# Swapping side chains on a nanobody against holo-[acyl-carrier-protein] synthase

The target is bacterial holo-[acyl-carrier-protein] synthase.

Target sequence: MVGVDLVEVGRIRDVASRFGDRFLKRVFTRRELEYCTGRRDPYPHLAARWAAKEAFVKALGAGFGRGIKWKDVELLPGGDRPYLVLSGRASELLGEGRAEVSISHTDSYAVAVVVIFPR

Starting nanobody, numbered sequentially along the chain: QVQLVESGGGSVQAGGSLRLSCAASGQTSSIEAMGWFRQAPGKEREGVAALYRISGNTYYADSVKGRFTVSLDNAKNTVYLQMNSLKPEDTALYYCAARRWSDPDDPAFSGYDYWGQGTQVTVSA

Backbone model:
């Protein structure tokens, strides 16, 4: 099972400016926000996390409207590469499966690919 | 831990301008917002201006709107307060403050965790 999502960095920037910090705190976990704030430009990294959340939901064949919350899918920095931490409904639907993620971004776009391996 | 060091205070005549600076150091990635507070002698400390680091949104006390501008230099981890059209009523000890990530509904001037020592601003009639 595979999901991919491509996100315009400028769109994330525009939404954050229009809807403010309440929006950011509803979509991103504190750990995600702390990581992104440590970067020179947080928006490519926020866009990558958005793309990872979308790609995971697509890989499950589910939508956020099926009880999965944005913060249930968390993308954290790892030693060599970022990794997903799943909670709530996202974890329940994944079950015994394993999700792998890869991301890339430019100043303008972020992309995430999620592959779910069944047990 | 975050350390905050203010500078740029001083004395000016009414109508003058000053620019305050606050350099942040330490674990600054934990900070969602930085702000300026002031306390005049015999009065309670009040919020003046606040800036949210990711969104760039700013908030001002009514008494300073249009006269004061808060801004951030991320490269230097430094927040500024540009104070124009100063009035004697602006005379106070000005504090830089920083707030860690908080609940979405918290007001802009509440819940500040880290404080500087303050810098004096004096505005003569």
């Amino acid at each position: 099972m595979v999901g991919v999502d491509l996100v315009e960095v400028g769109r994330i920037r525009d939404v954050a400016s229009r809807f403010g910090d309440r929006f950011l705190k509803r979509v991103f976990t504190r750990r995600e926000l702390e990581y992104c704030t440590g970067r020179r430009d947080p928006y490519p990294h926020l866009a990558a996390r958005w793309a990872a959340k979308e790609a995971f939901v697509k890989a499950l064949g589910a939508g956020f409207g099926r009880g999965i919350k944005w913060k249930d899918v968390e993308l954290l920095p790892g030693g060599d590469r970022p990794y997903l931490v799943l909670s709530g409904r996202a974890s329940e639907l994944l079950g015994e499966g394993r999700a792998e993620v890869s991301i890339s971004h430019t100043d303008s776009y972020a992309v995430a690919v999620v592959v779910i391996f069944p047990r | 831990q975050v350390q905050l060091v203010e500078s740029g205070g001083g004395s000016v005549q009414a109508g003058g301008s000053l620019r305050l600076s606050c350099a942040a150091s330490g674990q600054t990635s934990s900070i969602e917002a930085m702000g300026w507070f002031r306390q005049a002698p015999g009065k309670e400390r009040e919020g003046v201006a606040a800036l949210y680091r990711i969104s760039g949104n700013t908030y001002y006390a009514d008494s300073v709107k249009g006269r004061f501008t808060v801004s951030l230099d991320n490269a230097k981890n430094t927040v500024y307060l540009q104070m124009n059209s100063l009035k004697p009523e602006d005379t106070a000890l000005y504090y830089c403050a920083a707030r860690r990530w908080s609940d979405p509904d918290d007001p802009a001037f509440s819940g500040y965790d880290y404080w500087g020592q303050g810098t004096q601003v004096t505005v003569s009639a």

All structures and binding changes here come from a computer model, and none is measured in the lab.

## 1. W101K

The first variant replaces a tryptophan in the nanobody's CDR3 with lysine, and predicted affinity decreases. In the starting design, W101 rests against R30, L33 and E34 on a target helix. The variant cannot be placed reliably on the target, so its contacts are unknown. A thin, charged lysine probably cannot cover the surface that a broad ring does. The starting design remains the baseline.

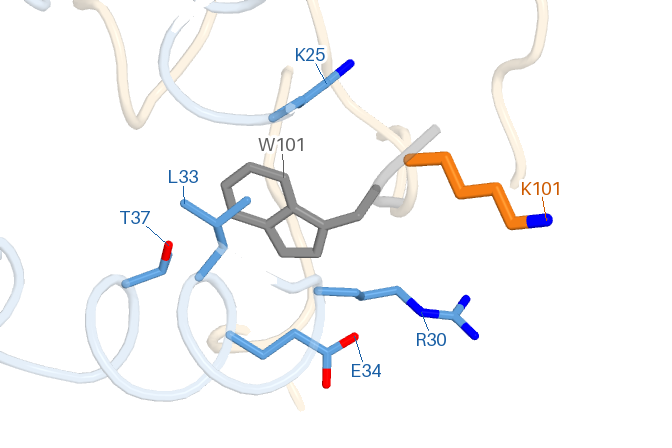
W101K laid onto the earlier design's pose, with the old side chain in gray, the new one in orange and target residues K25, R30, L33, E34 and T37 in blue. The close-ups each come from a single predicted structure, whose polar contacts are dashed; the text counts only contacts that most of the models share.

## 2. A108P

With A108P, further along CDR3, predicted binding is improved. Neither alanine nor proline keeps a steady contact with the target, so contacts do not explain the gain. Proline restricts the backbone and may help hold the loop in a useful shape. A108P joins the baseline.

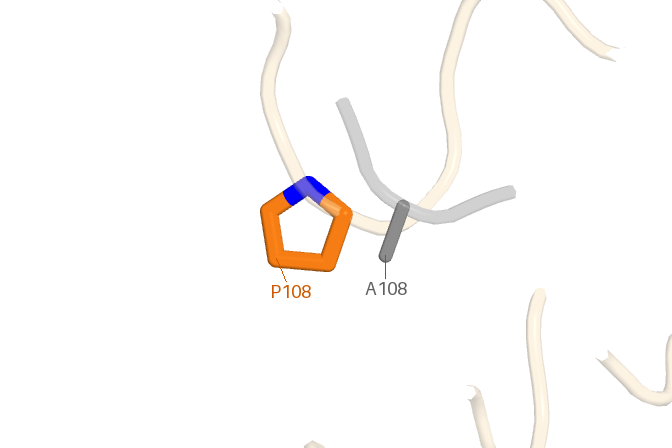
A108P, with no target residue near enough to be drawn.

## 3. E32W

The CDR1 swap E32W has a strongly negative predicted effect. The baseline's E32 lies against target K25 and forms a salt bridge with it. Tryptophan removes the negative charge and adds bulk, either of which could explain why the model no longer settles on a binding position. E32 stays.

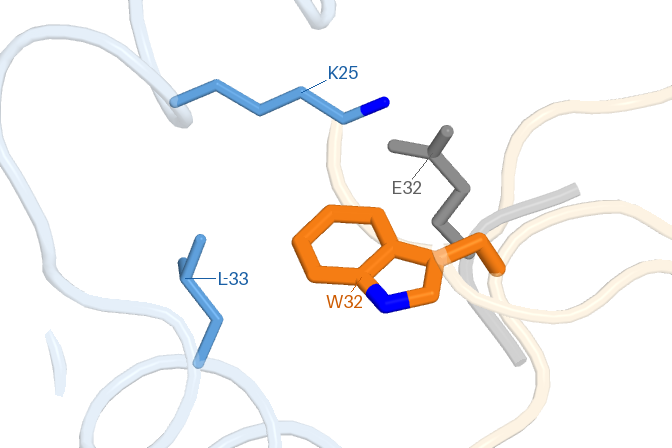
E32W beside target residues K25 and L33.

## 4. R99L

The variant carrying R99L in CDR3 is expected to be a much weaker binder. The nanobody's R99 sits near target K25, another positive charge, so a neutral residue might seem helpful. Yet leucine yields no dependable complex. The contacts do not account for this, although arginine may support the loop's own structure. The swap is dropped.

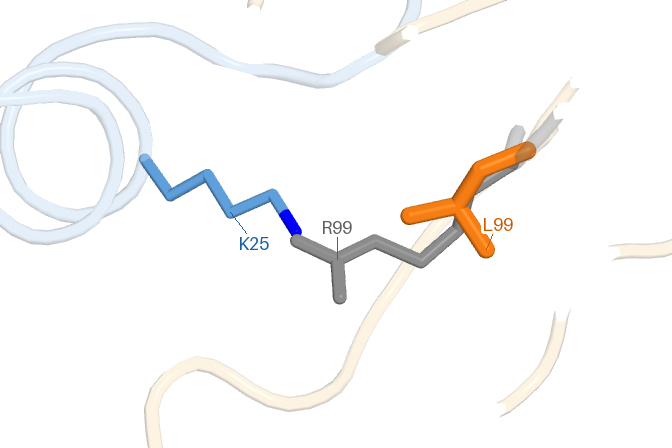
R99L near target K25.

## 5. I54M

I54M, in CDR2, is inferior to the baseline by the score. The nanobody's I54 nestles against target L24, P42 and Y43, with a backbone hydrogen bond to Y43. Methionine is also hydrophobic, but the variant's placement is uncertain. This patch may prefer a compact, branched side chain to a longer, flexible one. Isoleucine is kept.

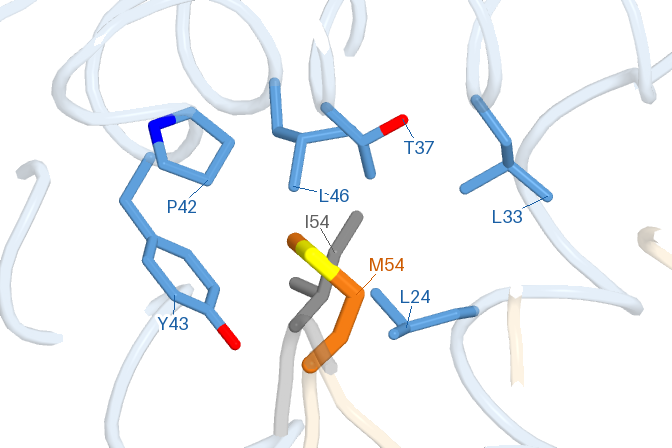
I54M among target residues L24, L33, T37, P42, Y43 and L46.

## 6. R99G

R99G removes the side chain at this CDR3 position, and predicted affinity decreases sharply. The positive charge near target K25 is gone, but as with leucine, no trustworthy arrangement emerges. Since both a hydrophobic residue and a minimal one fare poorly, arginine seems to supply something that outweighs any repulsion. The baseline keeps R99.

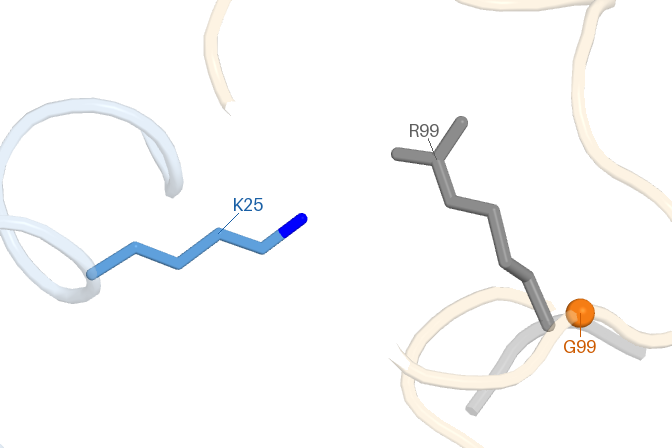
R99G with target K25.

## 7. R53T

Swapping CDR2's R53 for threonine greatly reduces predicted binding. The arginine only grazes target T37, and the variant's contacts cannot be read with confidence. So light a touch hardly explains so large a loss. Perhaps the short, branched threonine disturbs the loop that presents the neighbouring I54. R53 is retained.

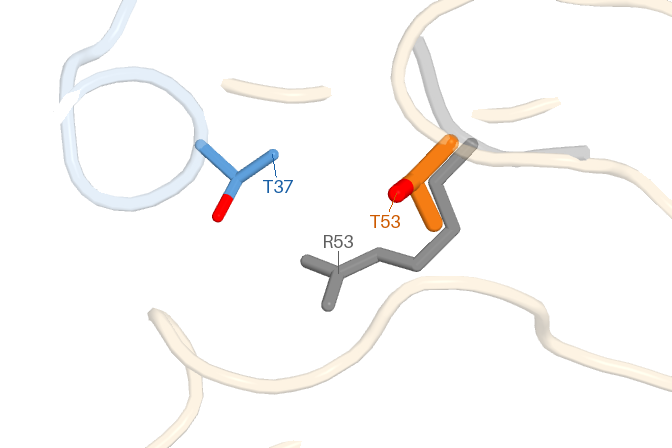
R53T next to target T37.

## 8. W101Q

Back in CDR3, W101Q is far inferior by the score. In the current baseline, W101 covers target R30, L33 and E34 and makes a backbone hydrogen bond to R30. Glutamine leaves the binding geometry unresolved. Two flexible, polar replacements have now lost ground, which suggests that this helix face suits a large aromatic ring. Tryptophan stays.

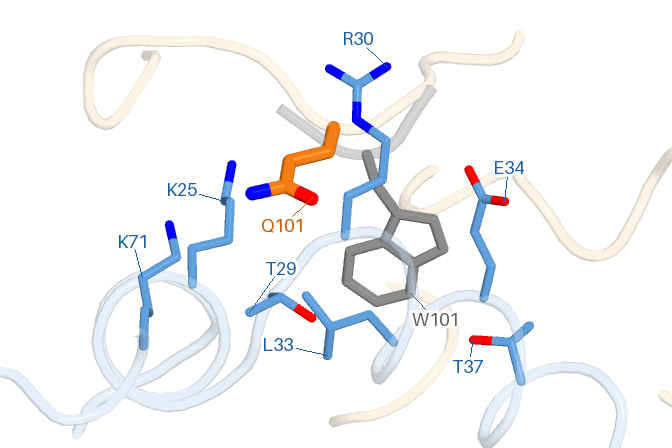
W101Q laid onto the earlier design's pose, with target residues including K25, R30, L33, E34 and T37.

## 9. I54R

The predicted effect of I54R in CDR2 is large and negative. Isoleucine fits against the largely nonpolar side chains of target L24, P42 and Y43, whereas the arginine variant finds no convincing fit. Burying a charge there would probably be costly, and arginine, like methionine, is longer than isoleucine. The baseline is unchanged.

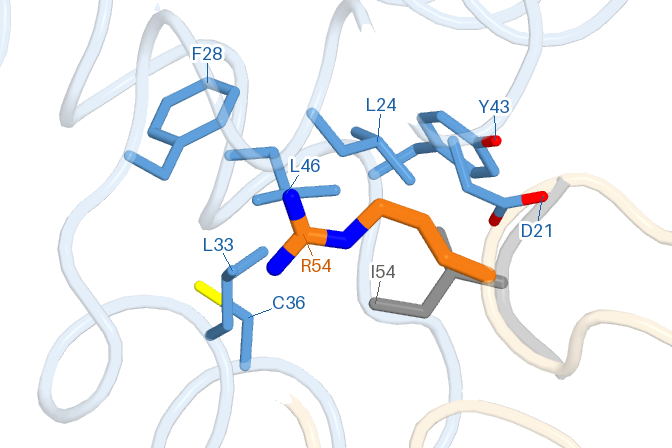
I54R overlaid on the earlier design's pose, with target residues including D21, L24, F28, Y43 and L46.

## 10. T28S and S30N

This variant pairs two CDR1 swaps, T28S and S30N, and is expected to be a weaker binder. In the baseline, T28 has no lasting contact with the target, and S30 just brushes target E34. The new complex is too uncertain to show what changes, and the loss cannot be assigned to either swap alone. Neither is carried forward.

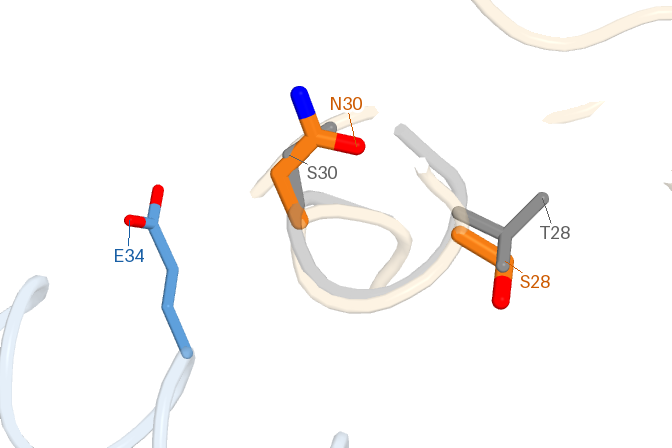
T28S and S30N with target E34.

## 11. S30V and N57L

With S30V in CDR1 and N57L in CDR2, predicted affinity increases substantially. V30 now packs against target E34, which serine scarcely reached, plausibly by meeting the nonpolar part of the glutamate side chain. Nanobody position 57 remains peripheral: asparagine skims target A16, S17 and G20, and leucine skims S17 and G20.

Other contacts shift too. The nanobody's E32 and W101 both come to rest on target D21, although for E32 this brings like charges together. The nanobody also loses the hydrogen bond from S55 to target D21, the backbone hydrogen bond from W101 to target R30, and the salt bridge from D105 to target R22. Better packing may outweigh these losses, but this variant does not separate the two swaps. Both enter the baseline.

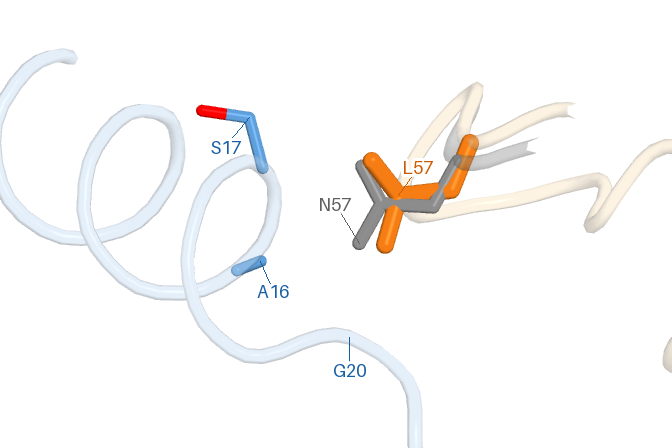
N57L near target residues A16, S17 and G20.

## 12. S55T and L57N

In CDR2, S55T comes together with L57N, which restores the original asparagine, and predicted binding is improved. S55 makes only glancing contact with target A16, S17, G20, D21 and Y43. Threonine, with its extra methyl group, sits snugly against A16 and G20, whose small size allows a close approach. The restored N57 hydrogen bonds to the backbone of target S17, which a leucine side chain cannot do.

Either swap or both could be responsible, and both are kept. The result also shows that the design can hold its earlier gain without L57.

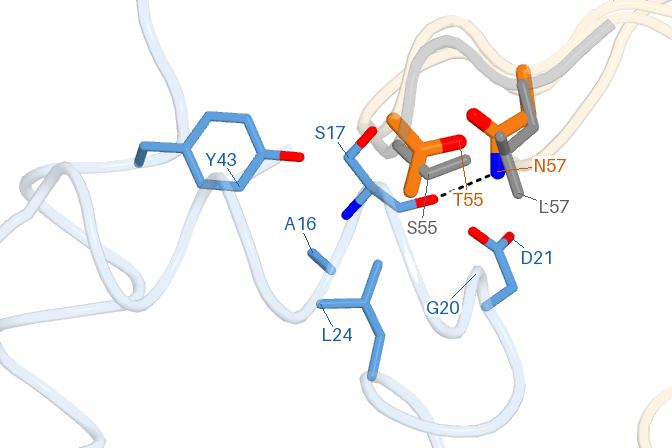
S55T and L57N with target residues A16, S17, G20, D21, L24 and Y43.

## 13. P104E

P104E, in CDR3, is superior to the baseline by the score. Proline only lightly touches target K25, while E104 makes a backbone hydrogen bond to it. Next door, the nanobody's D105 gives up its packing and salt bridge with K25 and regains its salt bridge with target R22. Replacing proline frees the backbone and restores an amide hydrogen, so the gain may owe more to loop geometry than to the new charge. E104 is carried forward.

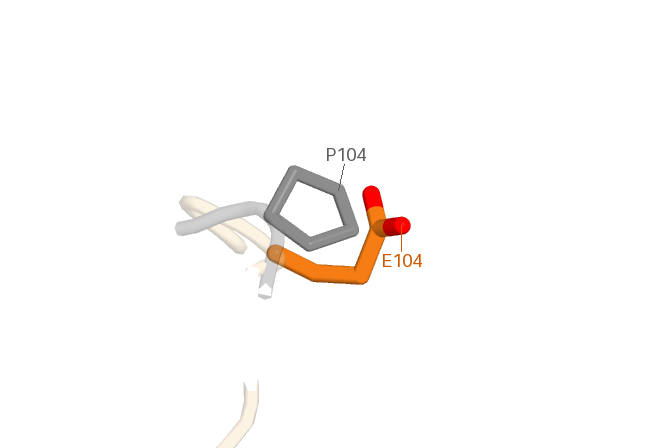
Close-up of P104E, with no target residue drawn.

## 14. E32F and D105G

Combining E32F in CDR1 with D105G in CDR3 makes predicted affinity decrease steeply. In the baseline, E32 leans on target D21 and forms a salt bridge with target K25, while D105 packs and pairs with target R22. In the variant, F32 lies against target L33 and E34 instead, and G105 has no stable contact.

The nanobody also loses the packing of V30 against target E34 and of I54 against target P42 and L46. The two salt bridges may help align the whole interface, though each swap's share of the loss is unknown. Both acidic residues stay.

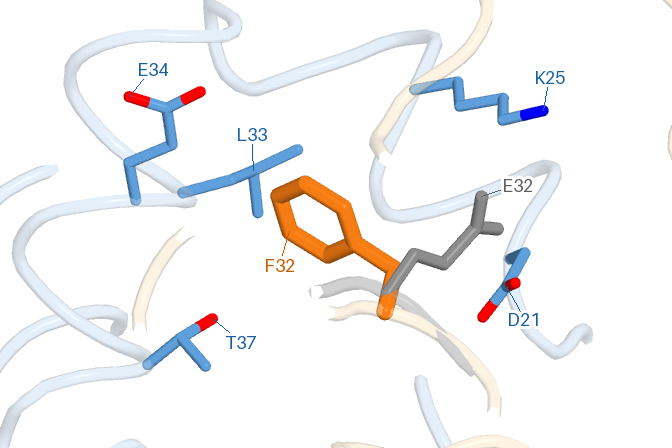
E32F with target residues D21, K25, L33, E34 and T37.

## 15. V30L

V30L lengthens a CDR1 side chain, and predicted binding is essentially unchanged. Valine and leucine both rest against target E34, so the extra carbon appears to add little. The baseline keeps valine.

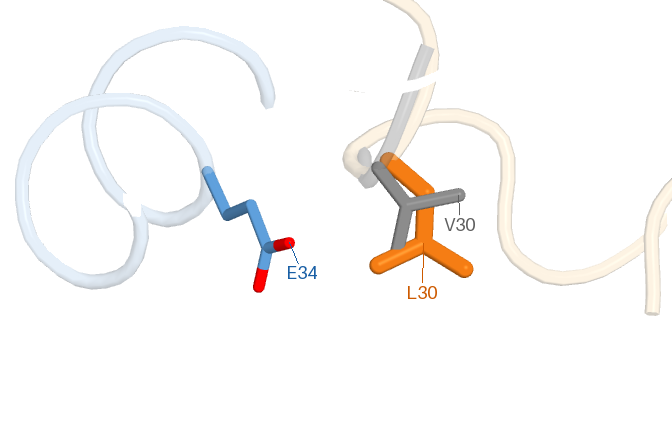
V30L beside target E34.

## The resulting design and what the target wants

The best design is variant 13, which differs from the start by S30V, S55T, P104E and A108P. It is expected to be a much stronger binder than the starting nanobody, and its interface is modelled with confidence.

Final sequence: QVQLVESGGGSVQAGGSLRLSCAASGQTSVIEAMGWFRQAPGKEREGVAALYRITGNTYYADSVKGRFTVSLDNAKNTVYLQMNSLKPEDTALYYCAARRWSDEDDPPFSGYDYWGQGTQVTVSA

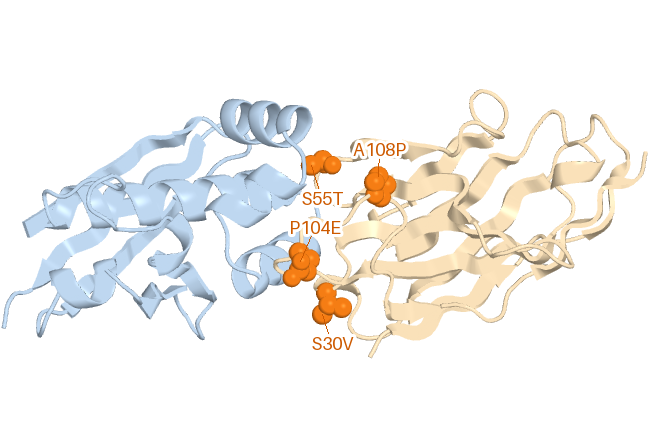
The final complex, with the target in pale blue, the nanobody in pale orange and the side chains that differ from the start as orange spheres.

The predictions favor two hydrophobic anchors on the target's helices. One is a compact, branched isoleucine at nanobody position 54, set against target L24, P42, Y43 and L46. The other is a broad tryptophan at position 101, which spans target D21, K25, R30, L33 and E34 and hydrogen bonds to T37.

Around these anchors, the predictions favor acidic side chains facing the target's positive charges. The nanobody's E32, D103 and D105 pair with target K25, K71 and R22, respectively, although D103 is never varied. Its S102 and E104 add backbone hydrogen bonds to target K25. Within CDR3, proline is preferred to alanine at 108, but glutamate is preferred to proline at 104.

At the edges, the better designs carry valine or leucine at 30 against target E34, threonine at 55 against target A16 and G20, and asparagine at 57 bonded to the backbone of target S17. The gains at these positions come from paired swaps, so their individual worth is less certain.

The predictions argue against flexible polar residues at nanobody position 101, longer side chains at 54, and aromatics in place of E32. They also favor keeping the nanobody's R53 and R99: a residue with a faint or seemingly unfavorable contact can still be costly to replace.